Designing a minibinder for a bacterial deaminase-reductase domain

The surface covered by this binder is a patch of helices and loops, where nonpolar side chains lie among polar and charged ones. It belongs to a bifunctional deaminase-reductase C-terminal domain-containing protein from Bacteroidota.

Target sequence, possibly one domain of the protein: MKISLIANISANGKVLLSENTTYQAPREATGIFMEVANRAGNLVLGKKTFEMLQRVIGDVKVAFPGVELVLISTSQIATNDFKVVSSPEAAITYLTAKGAQEIAVGGGTITYNSFLEKDLITDIYFNIHPVIVGHGGVLATDNELTLKFKLVSLKQIGENIAQLQLTKI

Starting binder, 81 residues in three helices: RREERREILRKFKKPFDRHIEQLEDEEEREEYEEAFEELEEELESLDDDEDEEAFIRIISGLAILLLELYFDIRRERARNQ

All structures and outcomes here are computed predictions, not measurements, and real binding may differ. Each round makes replacements in the best binder so far, called the current lead, and is judged against it.

Problem 1. Binder F12, in helix 1, rests on target V62 and A63, while binder I56, in helix 3, meets target N38. Is F12R+I56H predicted to bind more or less avidly than the starting design?

Solution. Far less avidly, so the start remains the current lead. No reliable bound arrangement emerges. A charge on a nonpolar patch is plausibly costly, but either replacement could be responsible.

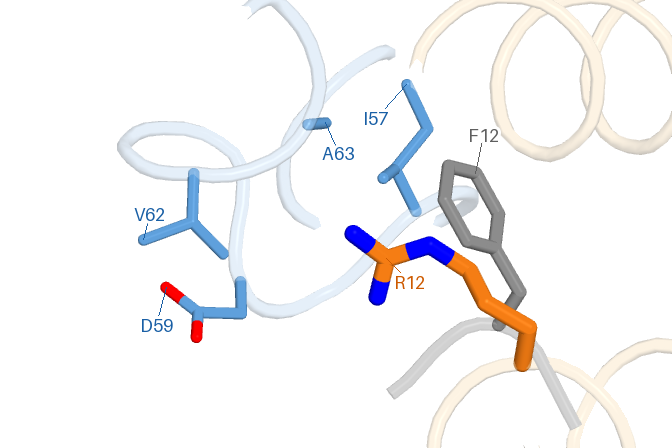
F12R is shown near target I57, D59, V62 and A63, with the old side chain gray, the new one orange and target residues blue. Throughout, dashed lines are the polar contacts of just the one model drawn; some don't hold up in repeat predictions, and the text doesn't count them.

Problem 2. In binder helix 3, I59 touches target A63 and P65, and Y70 touches target V56. Evaluate the effect of I59M+Y70H on affinity.

Solution. Predicted affinity decreases, and the pair is dropped. M59 keeps target P65 but loses A63, while H70 still meets target V56. Binder E68 also loses its salt bridge to target R27, so the cost may be spread across the interface.

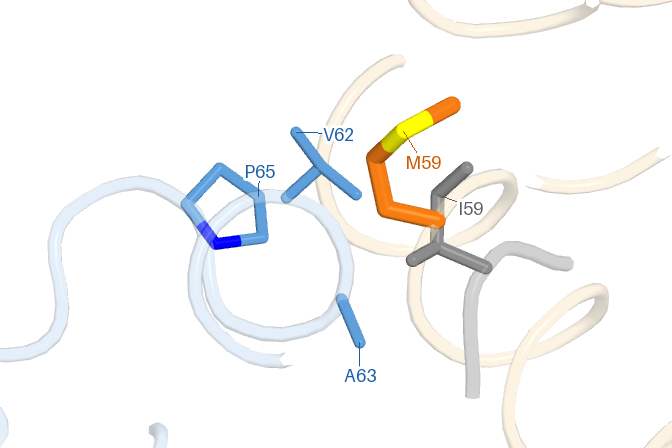
I59M is shown with target V62, A63 and P65.

Problem 3. Binder A63, in helix 3, only grazes target M34, I57 and A63. True or false: A63L would favor binding.

Solution. True, as modelled, and A63L enters the current lead. The leucine settles against target A63 and F64, probably filling nonpolar space that alanine leaves empty. Binder Y70 also gains a hydrogen bond to target R55.

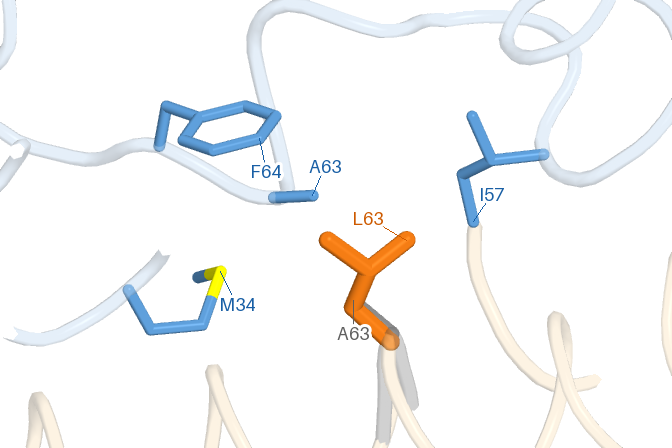
A63L is shown among target M34, I57, A63 and F64.

Problem 4. In binder helix 3, L65 brushes target R27, and F71 lies against target S18 and M52. Should L65F+F71M bind more or less avidly than the current lead?

Solution. Less avidly, by prediction, so neither is kept. F65 still only brushes target R27, and M71 just reaches target L17. Lost aromatic packing is a likely cause, though neither replacement is tested alone.

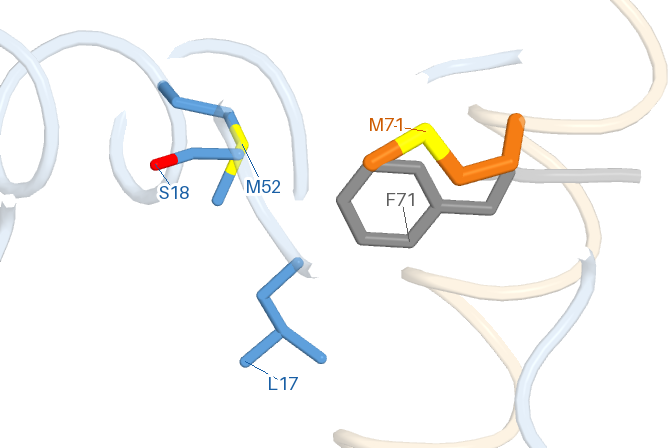
F71M appears beside target L17, S18 and M52.

Problem 5. In binder helix 3, L63 contacts target A63 and F64, and L67 contacts target M52 and V56. How does L63V+L67M affect affinity?

Solution. Computed affinity decreases, and both leucines stay. V63 meets target M34, I57 and A63 but misses F64, while M67 keeps the same partners. Valine may be too short, although methionine could contribute, and binder F71 also slips off target S18 and M52.

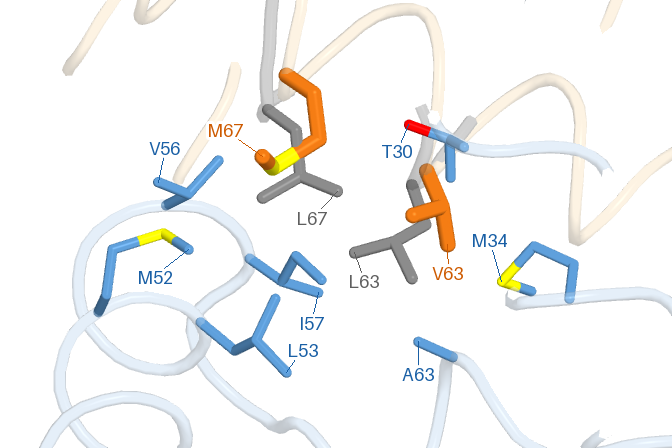
L63V+L67M is shown with target M34, M52, V56, I57 and A63.

Problem 6. In binder helix 1, R2 has no lasting target contact, and I8 leans on target V62. True or false: R2K+I8V would favor binding.

Solution. False; predicted binding is about the same, and the current lead stands. K2 likewise finds no steady partner and V8 still reaches target V62, so these conservative replacements seem to alter little.

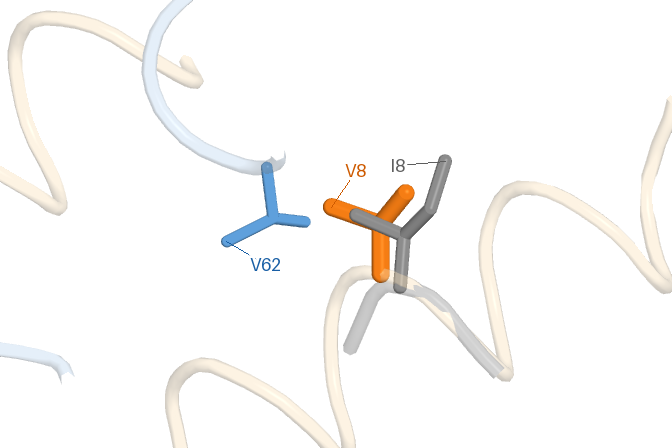
I8V appears next to target V62.

Problem 7. Binder H19, in helix 1, hydrogen bonds to the backbone of target R55 and V56 and rests against V56. Binder L67 covers target M52 and V56. Would H19Y+L67S bind more or less avidly?

Solution. Far less avidly in the prediction, and the pair is discarded. Y19 keeps the hydrogen bonds but not the packing, and S67 hardly reaches target V56. Small, polar serine probably leaves this nonpolar spot poorly covered, though tyrosine may share the blame.

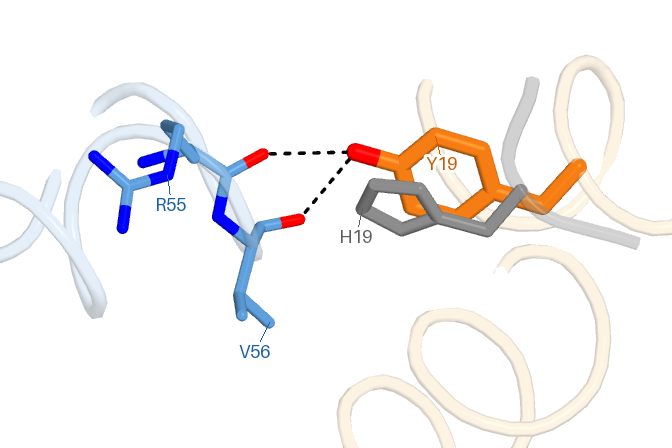
H19Y is shown with target R55 and V56.

Problem 8. Binder E68, in helix 3, forms a salt bridge with target R27. Evaluate the effect of E68D.

Solution. There is no discernible effect on predicted affinity, so the current lead is unchanged. D68 lies against target R27 and keeps the bridge, suggesting that either acid serves.

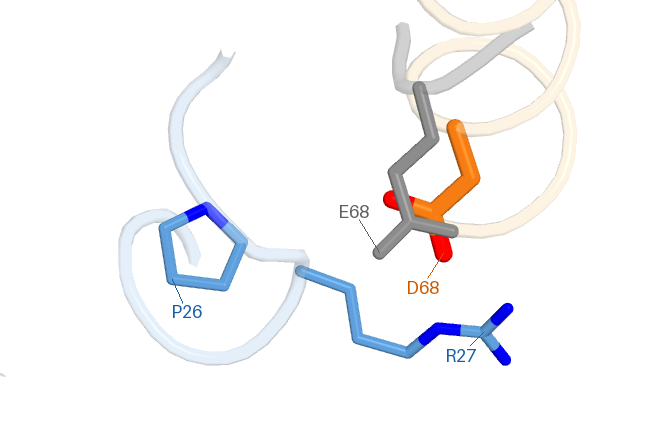
E68D appears beside target P26 and R27.

Problem 9. Binder E68 pairs with target R27, and binder R75, late in helix 3, lies on target T21 and T22. True or false: E68D+R75I would favor binding.

Solution. True, by prediction, and both join the current lead. D68 keeps the bridge and adds hydrogen bonding to target Q24, while I75 fits against target T21, Y23 and Q24. Since E68D alone is neutral, the two may together seat the helix better on this loop.

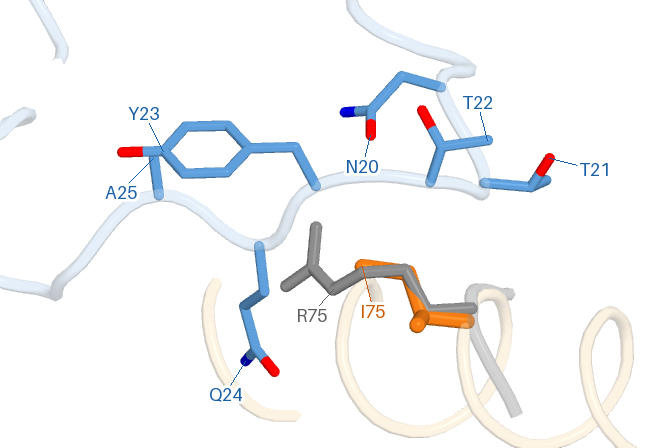
R75I is shown along target residues N20 to A25.

Problem 10. Binder A35, in helix 2, has no steady partner, and binder D72, in helix 3, skims target Q24. Should A35E+D72T bind more or less avidly?

Solution. More avidly, as computed, and both are carried forward. E35 forms a salt bridge with target R27, and T72 hydrogen bonds to target Q24. An acid suits the arginine and a hydroxyl suits the amide, so either could explain the gain.

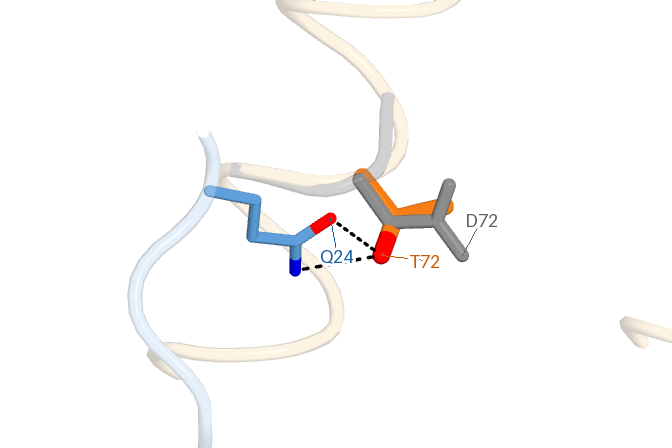
D72T appears with target Q24.

Problem 11. In binder helix 3, S60 touches target M34, while Y70 lies across target R55 and V56 and hydrogen bonds to R55. What does S60Q+Y70D do to affinity?

Solution. Expected affinity decreases, and the pair is set aside. Q60 still touches target M34. D70 forms a salt bridge with target R55 and still meets V56, but binder F71 loses target S18 and M52. The charge pair may not make up for the ring.

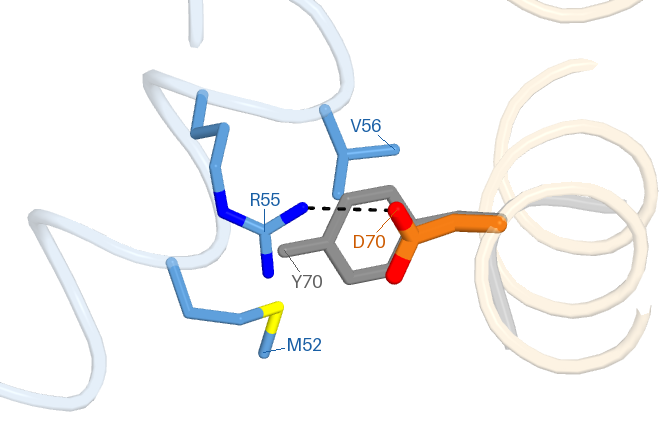
Y70D is shown with target M52, R55 and V56.

Problem 12. Binder S60 sits against target M34. True or false: S60Q alone would favor binding.

Solution. False; modelled binding is essentially unaffected, and serine stays. Q60 keeps the same contact, which points to Y70D as the cause of the previous round's loss.

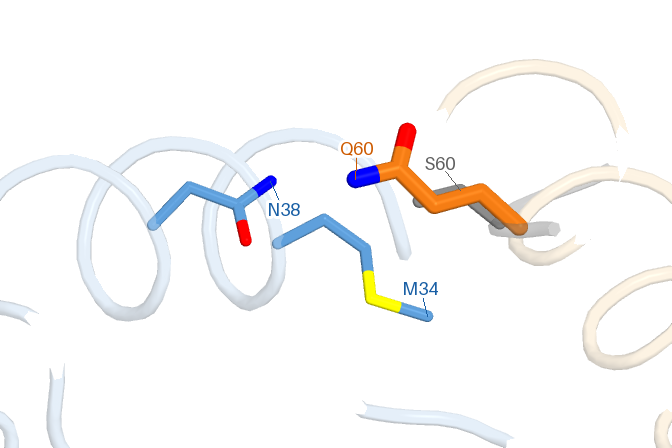
S60Q appears near target M34 and N38.

Problem 13. Binder P15, in helix 1, rests on target I57, and binder Y70 engages target R55 and V56. Would P15E+Y70D bind more or less avidly?

Solution. Less avidly, by prediction, so neither is adopted. E15 touches target I57 and G58, and D70 again bridges to target R55. Binder F71 again loses target S18, which hints that the tyrosine helps position its neighbor.

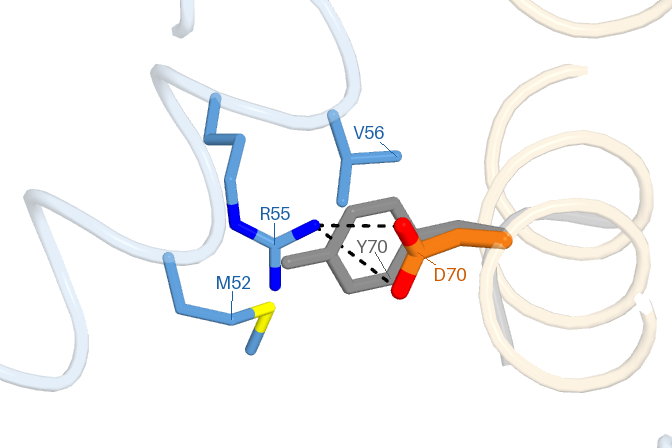
Y70D is drawn beside target M52, R55 and V56.

Problem 14. Binder L66, in helix 3, contacts target V56 and I57. Evaluate the effect of L66I.

Solution. Computed affinity shows no clear change, and leucine is retained. I66 keeps target V56 but loses I57, perhaps tolerably because binder helix 1 also covers that residue.

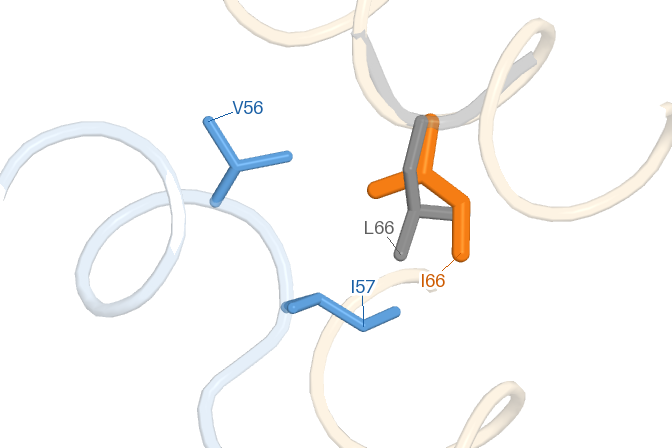
L66I is shown with target V56 and I57.

Problem 15. Binder P15 meets target I57. True or false: P15E alone would favor binding.

Solution. False; binding is predicted to be much the same, and proline stays. E15 still lies on target I57, and its tolerance implicates Y70D in round 13.

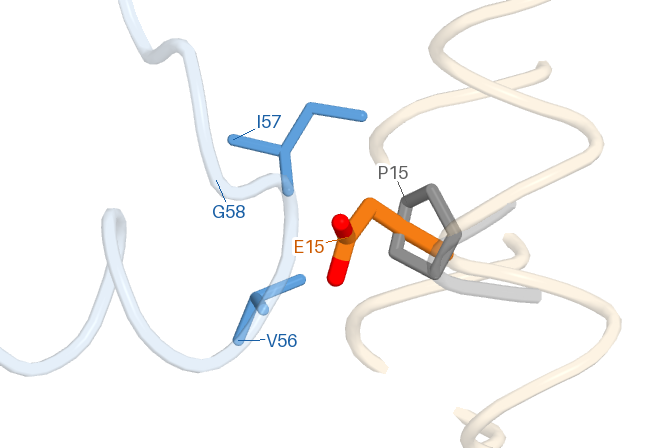
P15E appears with target V56, I57 and G58.

Problem 16. Binder I75 rests on target T21 and Q24. Would the reversal I75R bind more or less avidly?

Solution. About equally avidly, as modelled, so isoleucine remains. R75 keeps both contacts and hydrogen bonds to target Q24. Isoleucine is thus dispensable in this setting, and the contacts do not fully explain the gain in round 9.

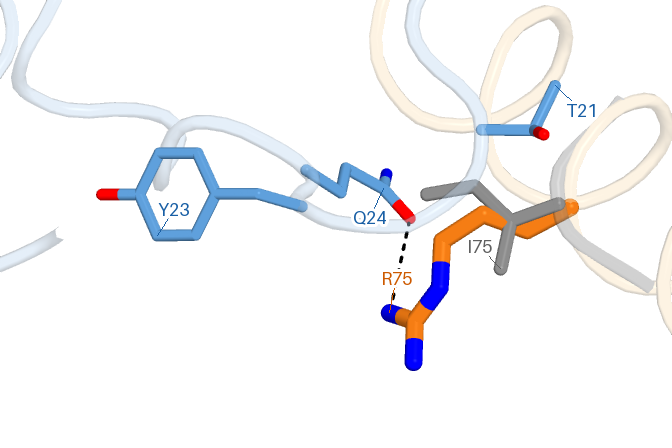
I75R is shown beside target T21, Y23 and Q24.

The best design overall comes from round 10 and carries A35E+A63L+E68D+D72T+R75I. It is predicted to bind far better than the start, with a confidently modelled interface.

Final sequence: RREERREILRKFKKPFDRHIEQLEDEEEREEYEEEFEELEEELESLDDDEDEEAFIRIISGLLILLLDLYFTIRIERARNQ

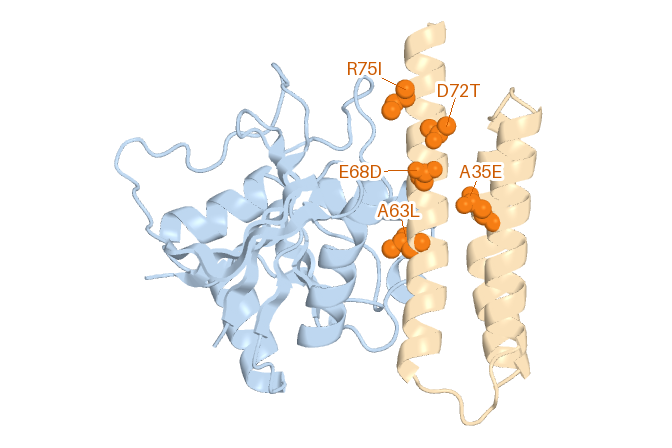
The whole final complex shows the target in pale blue and the binder in pale orange, with side chains that differ from the start as orange spheres.

The predictions favor a binder that lays a nonpolar face of helix 3 on this target. The clearest preference is for leucine at binder position 63, reaching target M34, A63 and F64. Nearby, binder L67 covers target M52 and V56, aromatic Y70 covers target R55 and V56, and aromatic F71 meets target S18, Q24 and M52. Binder F12 and I59 extend the nonpolar contact around target A63, and binder H19 bonds to the target backbone. The evidence for positions 12, 19, 59, 67 and 71 comes only from paired replacements.

At the polar edge, the predictions favor acids at binder positions 35 and 68 facing target R27, and a hydrogen bonding threonine at 72 facing target Q24, though these gains also come in pairs. Binder positions 8, 15, 60, 66 and 75 tolerate the alternatives tried.

The predictions argue against aspartate at binder position 70, despite its salt bridge. Less certainly, they disfavor a charge at 12, smaller side chains at 63 or 67, and loss of the ring at 71.